The target is a protein-tyrosine-phosphatase from Bacteroidota.

Target sequence: MKILMVCLGNICRSPMAHGLMEEKIKQHQLAWQVDSAGTSAYHQGEAPDVRARSCMKKHHVDICNQQSRPFLKKDFEEFDLIFCMDKMNFRDVLSYTKSEVDKQKVKLILHEIDDELEEEVPDPYYGGEYGFENVYQMLDKATDAIIQHYSK

Starting binder: GRASPARRRQLRREILALRIQALGYALANVENDPEIAAELGERGRQAEIARLKEKIAYITQKYRESQ

Co-folded model of the target and the binder:
């Protein structure tokens, strides 16, 4: 199983989801791979935001070695599942393909909890320390749901 | 296997609660933080307060309906 986590900049939400998934893959002894990407190249090459790194360290997850990269059309060939943080990410990723096989790979990450959820993982960039913690809590629940859904 | 319907409802409620909390913190910041007030200007600040209050009300209603 190869999983891609996608947000806008690949410095906050998708690095946090990436790190959480890596930790849970290890804990569950799964032969899965996970990566992350951004729908924008604006932060390409940057490490995760210091606030995202601090939040994840508090939860004993190290994301410091990640680097932001843009989402590419070839990611449809490389990954089995593509989880988007919000509806704008979702629409942008879908814009790279007309293939129904590719489109079936793309999901809103909170839909793994409940596919009727209207809520998105909010961008915490301006939300302060508590914004990052709330994002962490949402992603922790969503990554548990992914493990439960696909590991059996 | 996917979580049971009951477990999914509970997780949905938890997500809605987290959203209400996050919006509450944002509202407090817009109302009280002078750097945010300076960035938005008074008209922008009031517009953002109104937007946040409306969204909080909407999600709070969704939360109540999920009981």
């Amino acid at each position: 199983m190869k999983i891609l986590m996608v947000c806008l900049g690949n410095i906050c939400r998708s690095p946090m989801a990436h790190g959480l998934m890596e930790e849970k893959i290890k804990q569950h002894q799964l032969a899965w791979q996970v990566d992350s990407a951004g729908t924008s190249a604006y932060h390409q090459g940057e490490a995760p935001d210091v606030r995202a790194r601090s939040c994840m360290k508090k939860h004993h997850v190290d994301i410091c070695n990640q680097q932001s990269r843009p989402f590419l059309k070839k990611d449809f060939e490389e990954f089995d599942l593509i989880f988007c943080m919000d509806k704008m990410n979702f629409r942008d990723v879908l814009s790279y393909t007309k293939s129904e096989v590719d489109k079936q790979k793309v999901k809103l990450i909170l839909h793994e909890i409940d596919d009727e959820l209207e809520e998105e993982v909010p961008d915490p960039y301006y939300g302060g320390e508590y914004g990052f913690e709330n994002v962490y809590q949402m992603l922790d629940k969503a990554t548990d749901a992914i493990i439960q859904h696909y590991s059996k | 296997g996917r979580a049971s319907p009951a477990r999914r409802r509970q997780l949905r409620r938890e997500i809605l609660a987290l959203r209400i909390q996050a919006l509450g913190y944002a509202l407090a910041n817009v109302e009280n933080d002078p750097e945010i007030a300076a960035e938005l200007g008074e008209r922008g600040r009031q517009a953002e307060i109104a937007r946040l209050k409306e969204k909080i009300a909407y999600i709070t209603q969704k939360y109540r309906e999920s009981q």

All structures and binding effects here are computed rather than measured, and could be mistaken.

Does the L16Y variant still hold onto the target as well as before?

Prediction: Yes, and even better. Leu16, on the binder's first helix, rests against the target's Glu119 (residues numbered above 100 are always the target's). Tyrosine keeps that contact and also reaches Leu117, so its larger ring probably covers more surface. This variant becomes the parent sequence, the best so far and the basis for comparison.

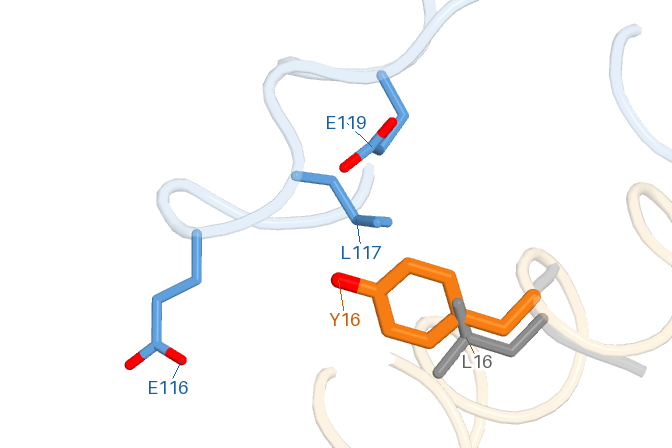
L16Y beside Glu116, Leu117 and Glu119, with the old side chain gray, the new one orange and target residues blue. In every panel, a dashed line is a polar contact in that particular model; the text counts only contacts that most of the models share.

Is this binder improved by R2N+R12K+Y25S?

Prediction: It appears not; binding worsens. Arg2, in the binder's opening loop, forms a salt bridge with Asp115, touches His149 and hydrogen-bonds to the backbone of His111 and Glu112. Asparagine keeps none of this. Lys12 loses the salt bridges to Asp114 and Glu116, while Ser25 trades packing against Gly127 and Tyr130 for a hydrogen bond to the Gly127 backbone. Any of these could contribute.

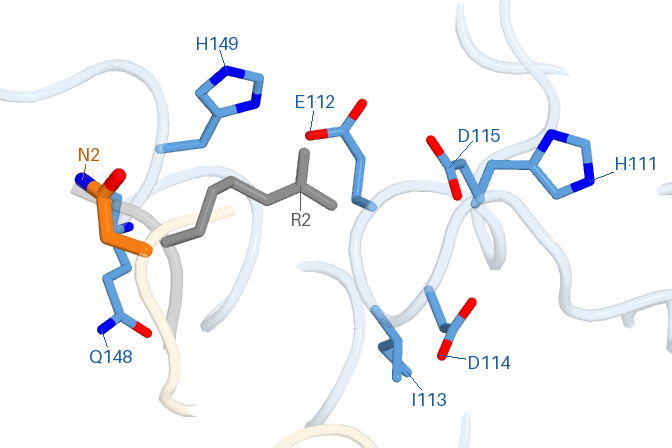
R2N near target residues His111, Glu112, Asp115 and His149.

Evaluate R8H+E39V: better binder, worse binder, or equivalent?

Prediction: A much worse binder. Arg8 on the first helix lies against Asp114, which histidine only grazes. On the second helix, valine cannot make Glu39's hydrogen bond to Tyr125. Losing polar contacts at separate sites may explain the large drop.

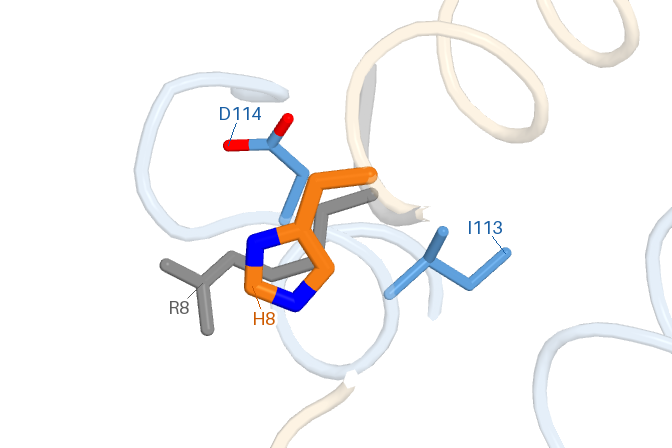
R8H beside target residues Ile113 and Asp114.

What's the binding outcome of A22L+N29I?

Prediction: A reduction. On the first helix, Ala22 sits against Asn134, whereas leucine meets Pro122 and Gly131. Asn29 hydrogen-bonds to the Tyr126 backbone, but isoleucine merely brushes that loop. The extra bulk, the lost bond or both could be responsible.

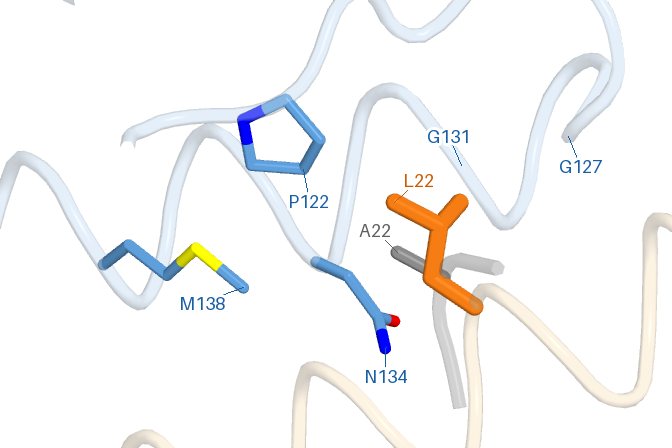
A22L among target residues Pro122, Gly131 and Asn134.

Does the R12L+I15P variant grip the target as well as the parent sequence?

Prediction: No, it holds on far less well, and its position on the target cannot be modelled reliably. Leucine removes the charge Arg12 offers to Asp114 and Glu116. Ile15 nestles among Leu110, Ile113, Leu117 and Met138, and proline, which lacks the backbone hydrogen a helix needs, probably distorts the binder at this hydrophobic patch.

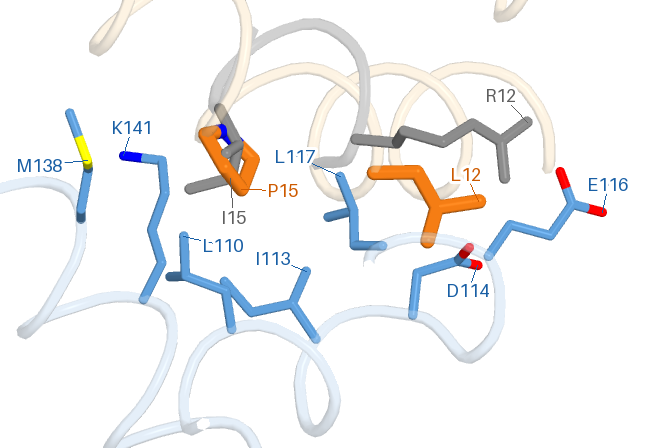
R12L+I15P overlaid on the parent sequence's pose, near target residues Ile113, Asp114, Leu117 and Met138.

Is this binder improved by R12H+N29I?

Prediction: It appears not; binding worsens sharply. His12 still touches Leu117 and hydrogen-bonds to Asp114, but this shorter, mostly neutral side chain loses arginine's salt bridges. Ile29 leans on Gly127 and again gives up the bond to Tyr126. The two effects cannot be separated here.

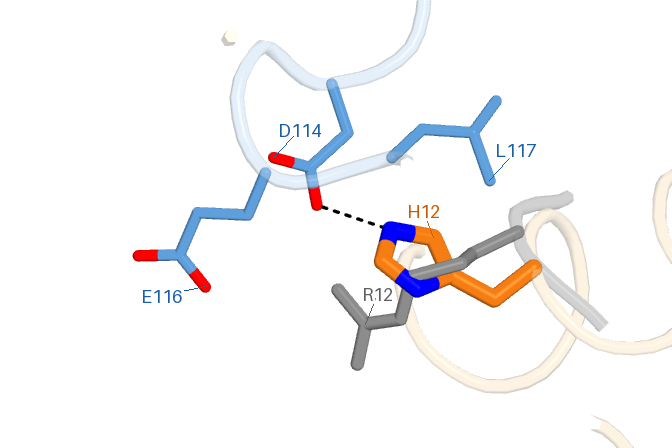
R12H beside target residues Asp114, Glu116 and Leu117.

Evaluate R2N alone: better binder, worse binder, or equivalent?

Prediction: Worse binder. Short, neutral asparagine again finds no lasting partner, abandoning His111, Glu112, Asp115 and His149. With the mutation isolated, the likely lesson is that arginine's reach and charge tether the binder's loop.

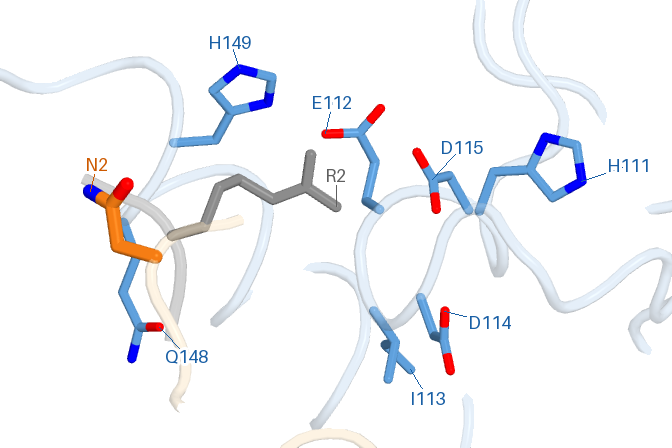
R2N with target residues His111, Glu112, Asp115 and His149.

What's the binding outcome of Y25H+A26S+T60I?

Prediction: An improvement. His25 lies against Gly127 and Tyr130 just as tyrosine does. Ser26 keeps alanine's contact with Tyr126, and its hydroxyl adds a hydrogen bond to the Gly127 backbone. Position 60, on the third helix, makes no lasting contact either way. The serine bond is a plausible cause, though it is not tested alone. All three mutations enter the parent sequence.

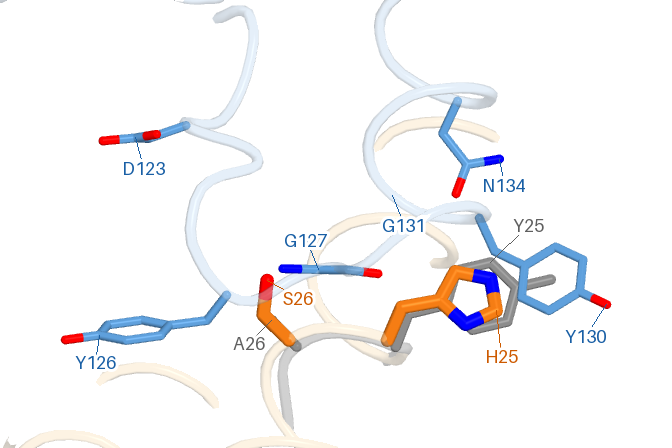
Y25H+A26S beside target residues Tyr126, Gly127 and Tyr130.

Does the R19I+A28H variant still hold onto the target as well as before?

Prediction: Yes, and far better. Midway along the first helix, Arg19 makes a salt bridge with Glu119 and a hydrogen bond to the Glu120 backbone. Isoleucine gives these up, stays against Glu119 and Met138, and adds Pro122. Elsewhere, Arg8 gains a salt bridge with Asp114.

A compact hydrophobic side chain may suit the space between proline and methionine better than a charged one. Position 28 has no persistent target contact before or after, but a contribution from His28 cannot be excluded. Both mutations are carried forward.

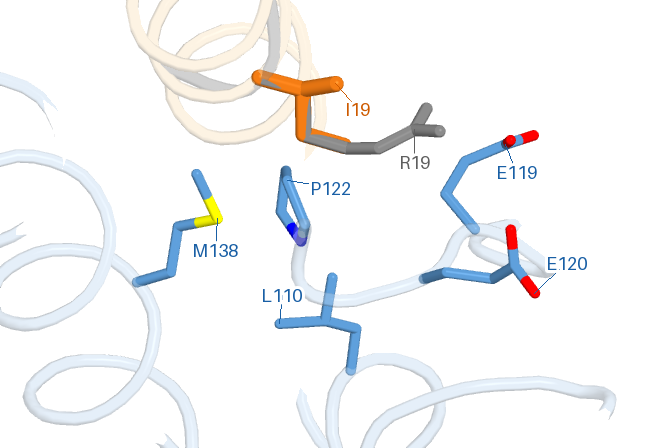
R19I among target residues Glu119, Glu120, Pro122 and Met138.

Is this binder improved by H25Y?

Prediction: It appears not; little changes. Restoring tyrosine preserves the contacts with Gly127 and Tyr130, so either ring seems to serve. This suggests that the earlier gain owes more to A26S or T60I. The parent sequence keeps His25.

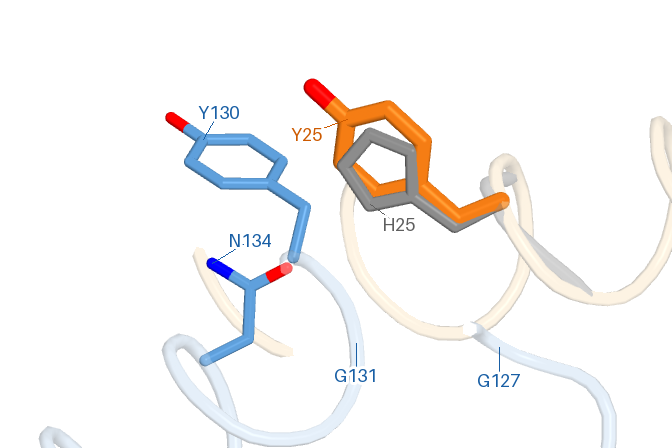
H25Y beside target residues Gly127 and Tyr130.

Evaluate H25Y+S26E: better binder, worse binder, or equivalent?

Prediction: Worse binder. Tyr25 keeps the same partners and is neutral alone, which points to S26E. Glutamate still touches Tyr126 but loses the bond to Gly127, probably because its carboxylate cannot donate a hydrogen bond as serine's hydroxyl can.

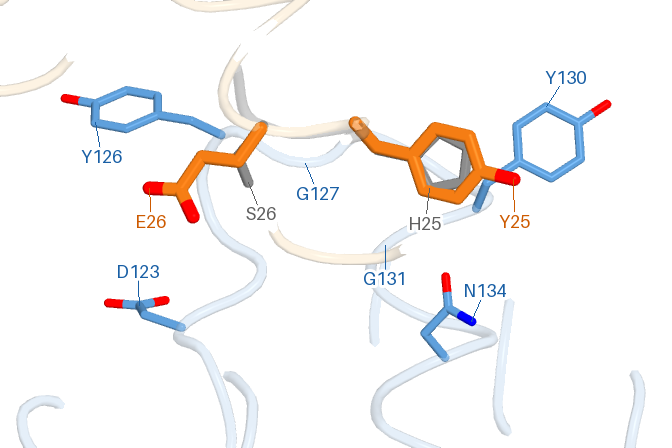
H25Y+S26E near target residues Tyr126, Gly127 and Tyr130.

What's the binding outcome of L18V+L23G?

Prediction: A large reduction, with no dependable model of the complex. In the parent sequence, Leu18 meets Asn134, Gln137 and Met138, and Leu23 covers Pro122. Both replacements are smaller and favor a helix less, so they may undermine the first helix as well as its packing.

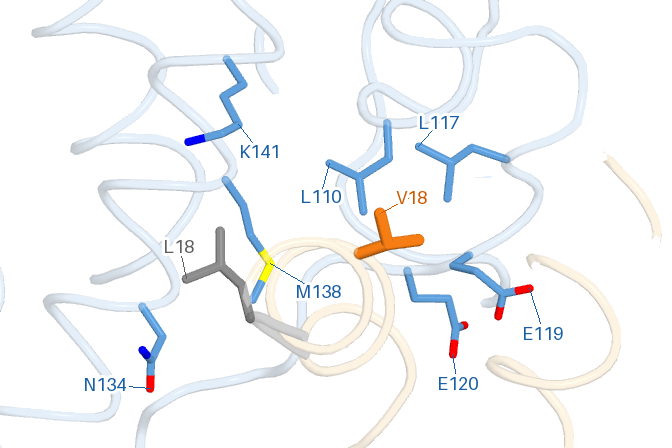
L18V overlaid on the parent sequence's pose, near target residues Asn134, Met138 and Lys141.

Does the Q21M+V30R+Y58Q variant hold the target as well as the parent sequence?

Prediction: No, it holds on less well. Methionine forfeits Gln21's hydrogen bond to Asn134. Arg30 touches Tyr126 as valine does, but nearby Ser26 loses its contacts with Tyr126 and Gly127. Position 58 gives up only a faint contact with Glu119. The missing hydrogen bonds are plausible causes.

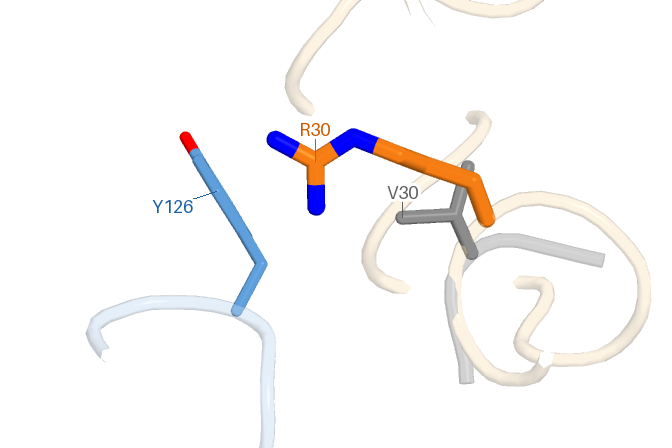
V30R beside the target's Tyr126.

Is this binder improved by A3G+L18F+L40F?

Prediction: It appears not; binding worsens. Phe18 gains Lys141 but leaves Asn134, perhaps because its ring fits less neatly than leucine. Position 3 still skims Gln148, and position 40 still meets Tyr126. Arg2 and Ser26 also lose hydrogen bonds, so the cause may be spread out.

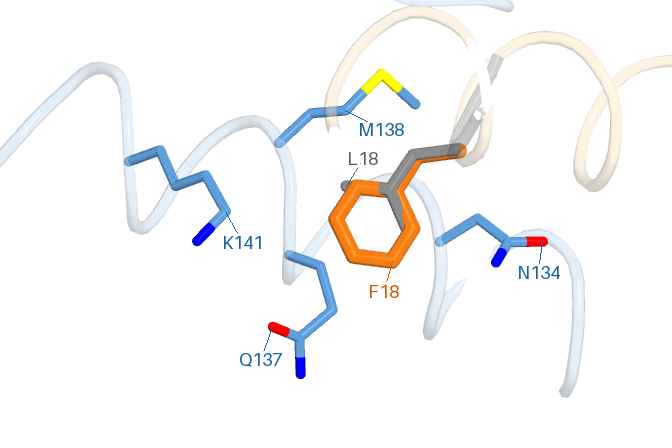
L18F among target residues Asn134, Gln137, Met138 and Lys141.

Evaluate L11W+R12I+L18V: better binder, worse binder, or equivalent?

Prediction: A much worse binder. Each of these first-helix mutations sheds something. Trp11 keeps Ile113 but loses Lys141, Ile12 touches Asp114 with no charge to form salt bridges, and the shorter Val18 no longer reaches Gln137. The losses may add up.

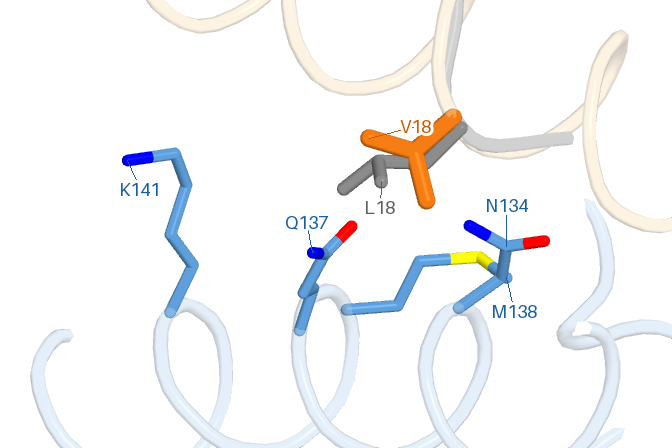
L18V near target residues Asn134, Gln137 and Met138.

What's the binding outcome of R8N+Q21Y+Y58W?

Prediction: A reduction. Asn8 stays against Asp114 without arginine's salt bridge, and Tyr21 only grazes Asn134, where glutamine makes a hydrogen bond. Trp58, like tyrosine, hardly meets Glu119. The lost polar interactions seem the likeliest explanation.

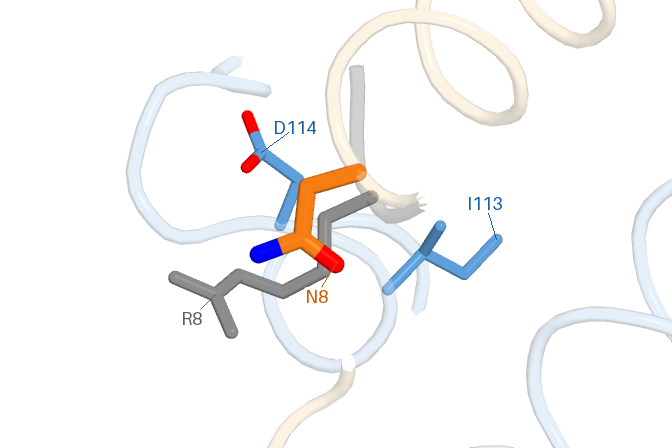
R8N beside target residues Ile113 and Asp114.

Does the R12K variant still hold onto the target as well as before?

Prediction: Yes, about as well. Lysine lets go of Asp114 but keeps the Glu116 salt bridge and the Leu117 contact. A long, positive side chain appears sufficient, which suggests that R12K is not the main problem in R2N+R12K+Y25S. The parent sequence keeps Arg12.

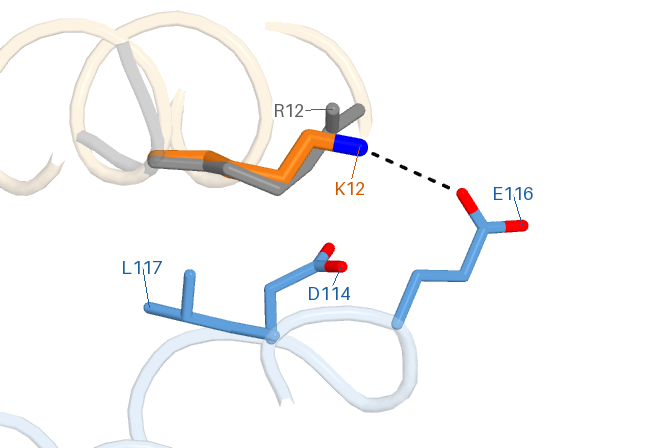
R12K beside target residues Asp114, Glu116 and Leu117.

The best design overall carries L16Y+R19I+Y25H+A26S+A28H+T60I and is predicted to bind far better than the starting binder, with a confidently modelled interface.

Final binder: GRASPARRRQLRREIYALIIQALGHSLHNVENDPEIAAELGERGRQAEIARLKEKIAYIIQKYRESQ

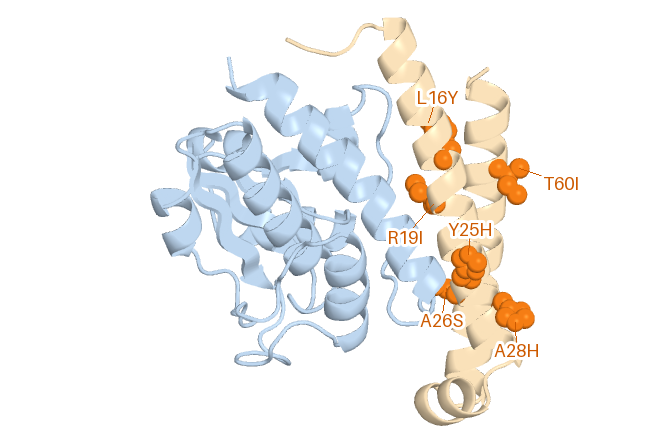
The final complex, with the target pale blue, the binder pale orange and side chains that differ from the start as orange spheres.

The predictions favor a binder whose first helix carries most of the interface. Its middle is best kept hydrophobic, with Leu11, Ile15, Leu18, Ile19 and Leu23 covering the target surface around Ile113, Leu117, Pro122 and Met138, and tyrosine at 16 spanning Leu117 and Glu119. The target's acidic stretch from Asp114 to Glu116 appears to want long, positive partners: arginine at 2 and 8, and arginine or lysine at 12.

Farther along, the favored designs have glutamine at 21 and alanine at 22 against Asn134, and a histidine or tyrosine ring at 25 against Tyr130. Ser26 and Asn29 supply small polar side chains that bond to the backbone of Gly127 and Tyr126, while Val30 and the second helix's Ile36, Glu39 and Leu40 gather around Tyr126.

The predictions argue most directly against asparagine at 2 and glutamate at 26. From combined mutations, and so less certainly, they also discourage removing the charge at 8 or 12, resizing Leu18 or Ala22, giving up the hydrogen bonds at 21, 29 or 39, and putting proline or glycine into the first helix's binding face.